# Substitutions in a minibinder against human Hikeshi

The target is human Protein Hikeshi (HIKESHI).

Target sequence: MFGCLVAGRLVQTAAQQVAEDKFVFDLPDYESINHVVVFMLGTIPFPEGMGGSVYFSYPDSNGMPVWQLLGFVTNGKPSAIFKISGLKSGEGSQHPFGAMNIVRTPSVAQIGISVELLDSMAQQTPVGNAAVSSVDSFTQFTQKMLDNFYNFASSFAVSQAQMTPSPSEMFIPANVVLKWYENFQRRLAQNPLFW

Starting binder sequence: SDRERLILLAKWAAILLRKALRLARQGNTEKAKRLIEKAILYLRRIEKLATTPEEEEIVEQAIEAAQEALQLLEQGKPDEVEEILQEAIELLEELIQ

All structures and effects of sequence changes are inferred from computation rather than measured.

## Helix 2 and the flanks of helix 1

In trial 1, the substitution set K31E, R34E and R45L is predicted to underperform the starting design by a wide margin. Originally, binder K31 forms a salt bridge with target D119, binder R45 grazes target I44, and binder R34 has no stable partner. The variant cannot be placed reliably on the target, so its contacts are unknown and this trial alone implicates no single substitution. The starting design remains the running best.

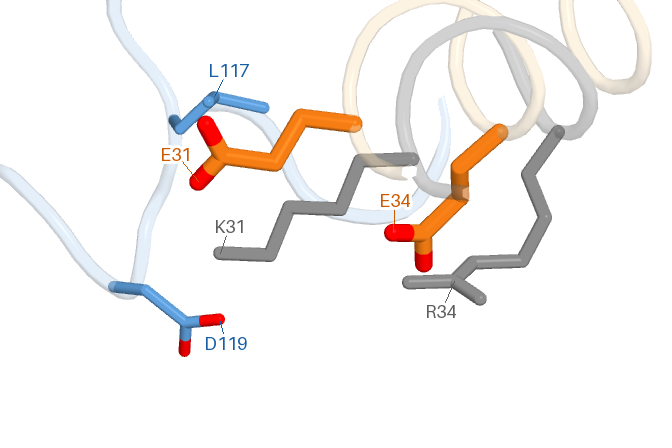
Binder substitutions K31E and R34E, with old side chains in gray, new ones in orange, and target L117 and D119 in blue. These views use one predicted model apiece and draw its polar contacts as dashes; the text follows the consensus of the predictions, so the two can differ.

In trial 2, the predicted effect of L9A, K31E and R34E on binding is negative, and the set is discarded. Binder L9 rests against I44 in a target loop, which alanine hardly reaches. The salt bridge to target D119 disappears, as does that between binder R18 and target E20. Reduced hydrophobic cover of target I44 may contribute to the decline.

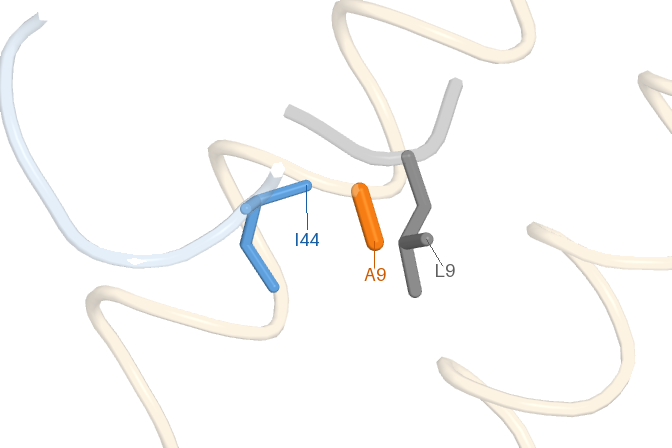
Binder substitution L9A beside target I44.

In trial 3, with L23F, K31E and R34E, predicted affinity roughly holds, and the running best is unchanged. The larger F23 lies against target L117, which leucine only brushes, but binder L35 loses its contact with the same residue. Neither new glutamate engages the target. Gains and losses may offset each other.

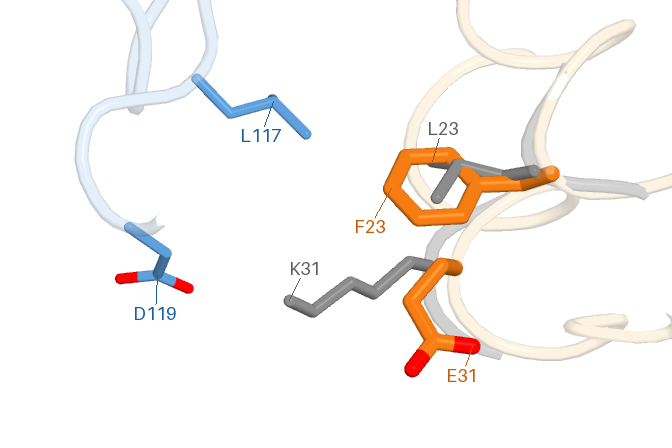
Binder substitutions L23F and K31E with target L117 and D119.

## The hydrophobic face of helix 1

With L8T, K31E and R34E in trial 4, modelled binding gets better, and the variant becomes the running best. Binder L8 touches target M1 and I44, whereas the smaller T8 keeps only I44. Binder R5 also settles against target I44, while binder W12 loses its packing and backbone hydrogen bond there. These contacts do not readily explain the gain. Because K31E and R34E recur in every variant so far, the comparisons suggest that L8T is helpful and that L9A and especially R45L are harmful.

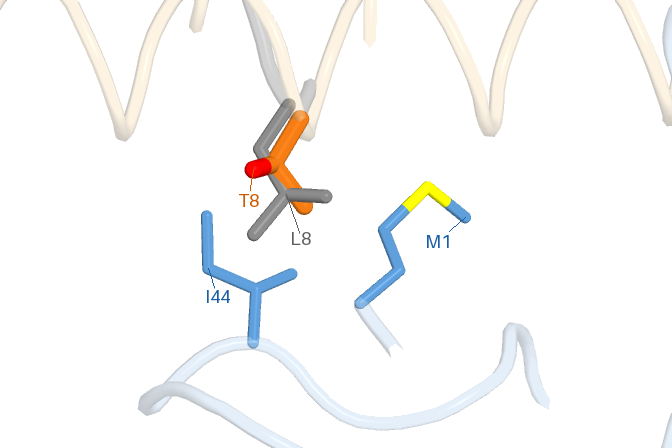
Binder substitution L8T with target M1 and I44.

Bearing T8L and I15M in trial 5, the binder is expected to bind far less strongly, and neither substitution is kept. In the running best, binder I15 nestles among target E20, D21, M50 and V115; the variant yields no dependable complex. T8L merely restores a leucine compatible with the complexes of trials 2 and 3, so I15M is the likelier cause. A long, flexible methionine may fit this site less well than compact, branched isoleucine.

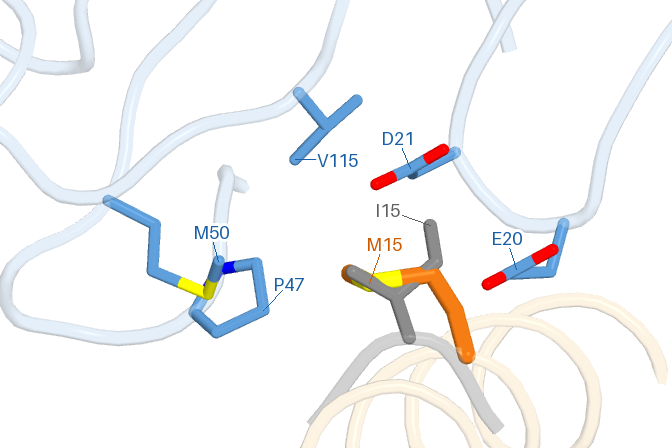
Binder substitution I15M amid target E20, D21, P47, M50 and V115.

In trial 6, the T8W, W12I and I89R variant is predicted to perform far worse than the running best and is dropped. Binder W12 normally lies against target M1, P45, F46, P47 and V115 and hydrogen-bonds to the P45 backbone. Isoleucine offers neither the broad ring nor its NH donor. T8W also adds bulk beside target I44, and I89R adds charge near target E20. Loss of W12 is a plausible cause, but the binding mode is unresolved and the effects cannot be separated.

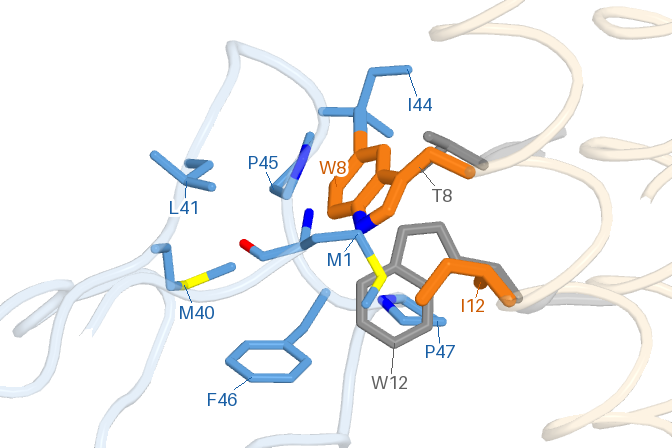
Binder substitutions W12I and T8W with target M1, M40, L41 and the loop from I44 to P47.

## Position 8 and the charged rim

In trial 7, the set T8I, E31R and E93K is predicted to outperform the running best by a wide margin, and replaces it. Binder I8 keeps the contact with target I44, with threonine's branching but no hydroxyl. Binder R31 restores a salt bridge to target D119. Binder K93 lies along target E20 and pairs with its charge, where E93 had placed acid beside acid. Better charge complementarity probably contributes, although no substitution is tested alone.

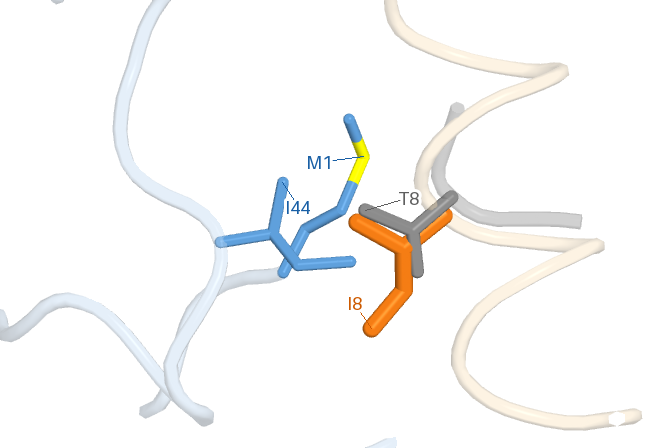
Binder substitution T8I with target M1 and I44.

In trial 8, the computed effect of R22E, E30K, K38R and L41E on binding is slightly positive, and all are carried forward. Binder R38 keeps lysine's hydrogen bond to the backbone of target E48 and adds packing against that residue. Binder positions 30 and 41 have no persistent target contact before or after, while E22 brings a like charge near target D21. The added packing may outweigh that repulsion.

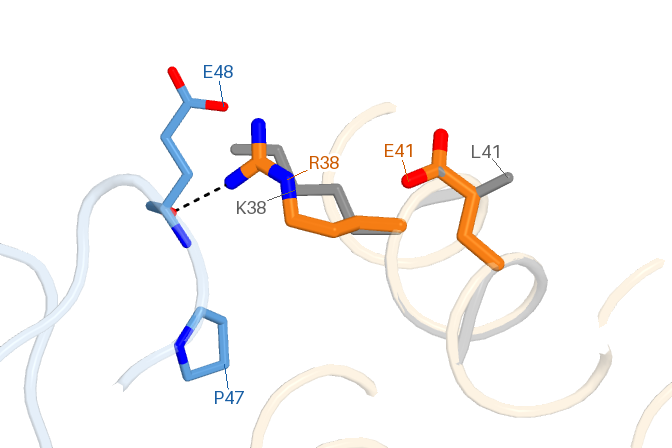
Binder substitutions K38R and L41E with target P47 and E48.

## The outer positions of helices 1 and 2

Following L23M in trial 9, predicted affinity holds, and leucine stays. Both side chains only skim target L117, so the exchange appears to add little buried surface. Elsewhere, binder K11 loses a hydrogen bond to target Q17 and binder L35 parts from target L117, without evident net cost.

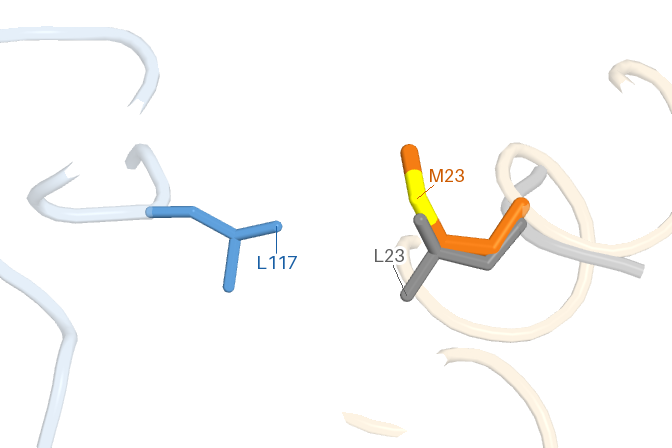
Binder substitution L23M beside target L117.

When it comes to Y42F in trial 10, modelled binding stays about where it was, and tyrosine is retained. Either ring rests on target P47, a common pairing of aromatic side chains with proline, so the hydroxyl appears dispensable. A salt bridge gained between binder K19 and target E116 brings no clear benefit.

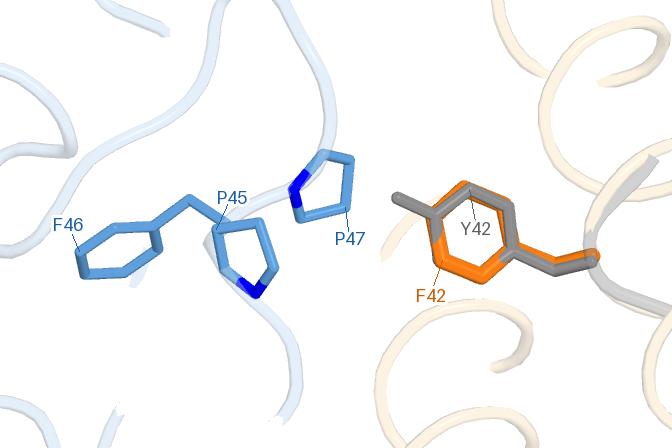
Binder substitution Y42F with target P45, F46 and P47.

Bearing K30E in trial 11, the binder is expected to bind with essentially unchanged strength, and K30 remains. Neither residue makes lasting contact with the target. This reversal suggests that E30K contributes little to the gain in trial 8.

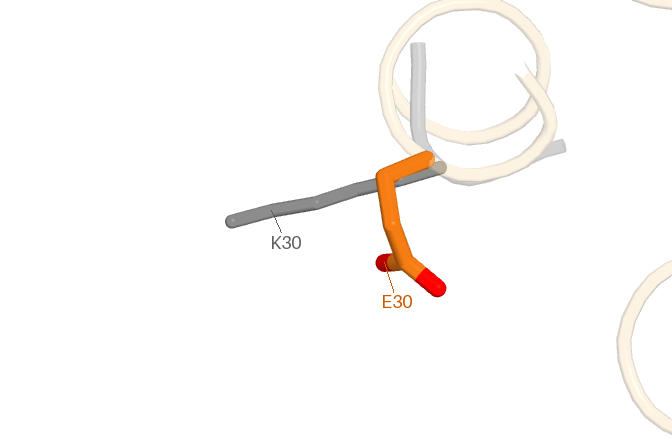
Binder substitution K30E, with no target residue near enough to be drawn.

In trial 12, the E22D, L23M and I96Y variant is predicted to perform on par with the running best and is not adopted. The shorter D22 removes the close like charge at target D21, binder M23 now meets target L117, and binder Y96 brushes target Q17 and E20, where isoleucine has no stable contact. Meanwhile, binder K11, R31 and L35 lose their respective contacts with target Q17, D119 and L117, which may cancel any benefit.

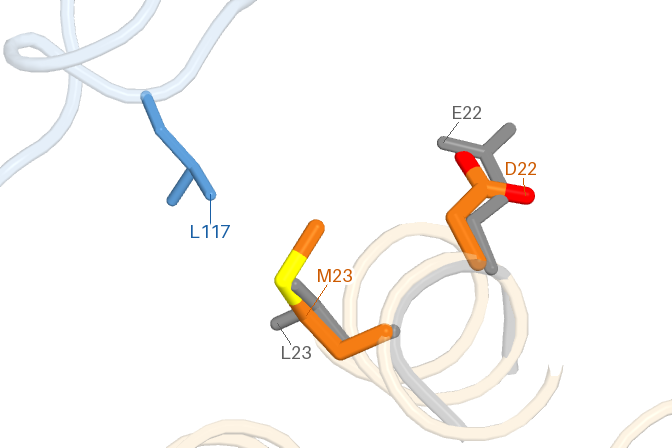
Binder substitutions L23M and E22D with target L117.

## Contacts around target E48 and E20

In trial 13, the set E34Y, R38K and I96Y is predicted to outperform the running best slightly, and takes its place. Binder Y34 hydrogen-bonds to target E48, where glutamate has no partner. Binder K38 forms a salt bridge with the same residue in place of arginine's backbone hydrogen bond and packing. Binder Y96 again makes only glancing contact, so the arrangement around target E48 is a plausible, though unisolated, source of the gain.

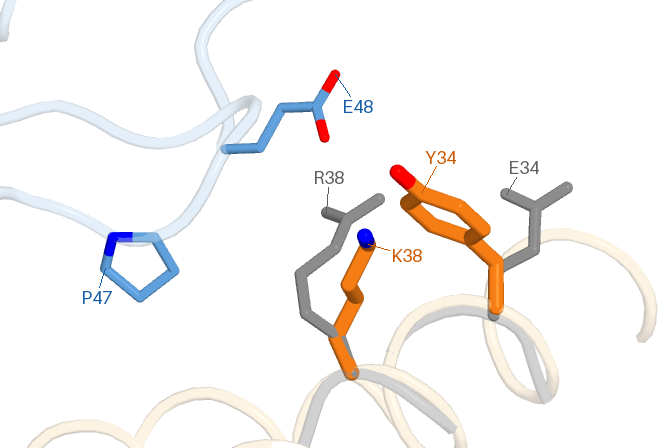
Binder substitutions R38K and E34Y with target P47 and E48.

In trial 14, the predicted effect of L16I and K93N on binding is negative, and both are discarded. Binder I16 touches target P47 and M50 as leucine does, but binder I15 loses target M50, and binder Y34 and K38 lose their bonds to target E48. Binder N93 offers target E20 a hydrogen bond in place of a salt bridge and packing. Either the lost charge or a shift caused by the altered branching could account for the decline.

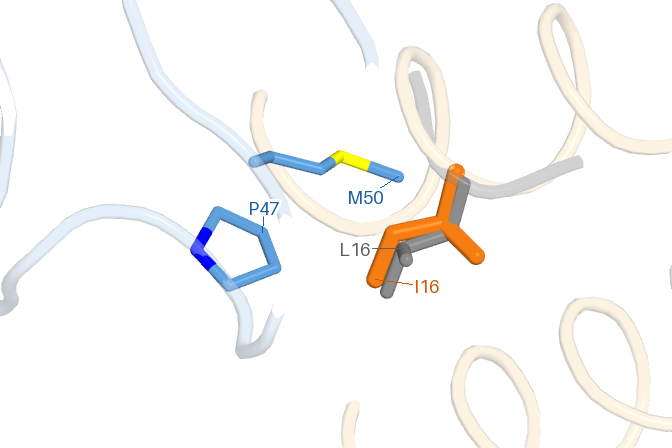
Binder substitution L16I with target P47 and M50.

## The interface as a whole

The overall best is the design from trial 13, which is predicted to bind far better than the starting design and has a confidently modelled interface. It carries L8I, R22E, E30K, K31R, R34Y, L41E, E93K and I96Y.

Final binder sequence: SDRERLIILAKWAAILLRKALELARQGNTKRAKYLIEKAIEYLRRIEKLATTPEEEEIVEQAIEAAQEALQLLEQGKPDEVEEILQEAIELLKELYQ

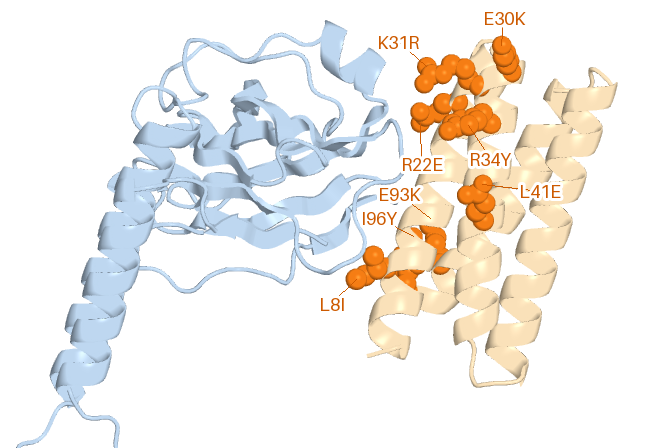
The final complex, with the target in pale blue, the binder in pale orange, and side chains that differ from the start as orange spheres.

The predictions favor a hydrophobic center on binder helix 1. It comprises tryptophan at 12 against the target loop from I44 to P47, isoleucine at 15 against target M50 and V115, and leucines at 9 and 16. Binder position 8 does well with a β-branched threonine or isoleucine beside target I44, and position 42 accepts tyrosine or phenylalanine on target P47.

Around this center, the favored designs meet the target's acids with basic or hydrogen-bonding side chains. Binder R18 and K93 face target E20, binder K19 faces target D21, binder R31 faces target D119, and binder Y34 and K38 face target E48. The D119 bridge appears dispensable in some backgrounds, and the exchanges tried at binder positions 23 and 30 make little difference.

The predictions disfavor sets that shrink binder L9, replace W12 with isoleucine or I15 with methionine, include R45L, or combine L16I with a neutral residue at 93. Each of these cautions rests on substitutions made in combination.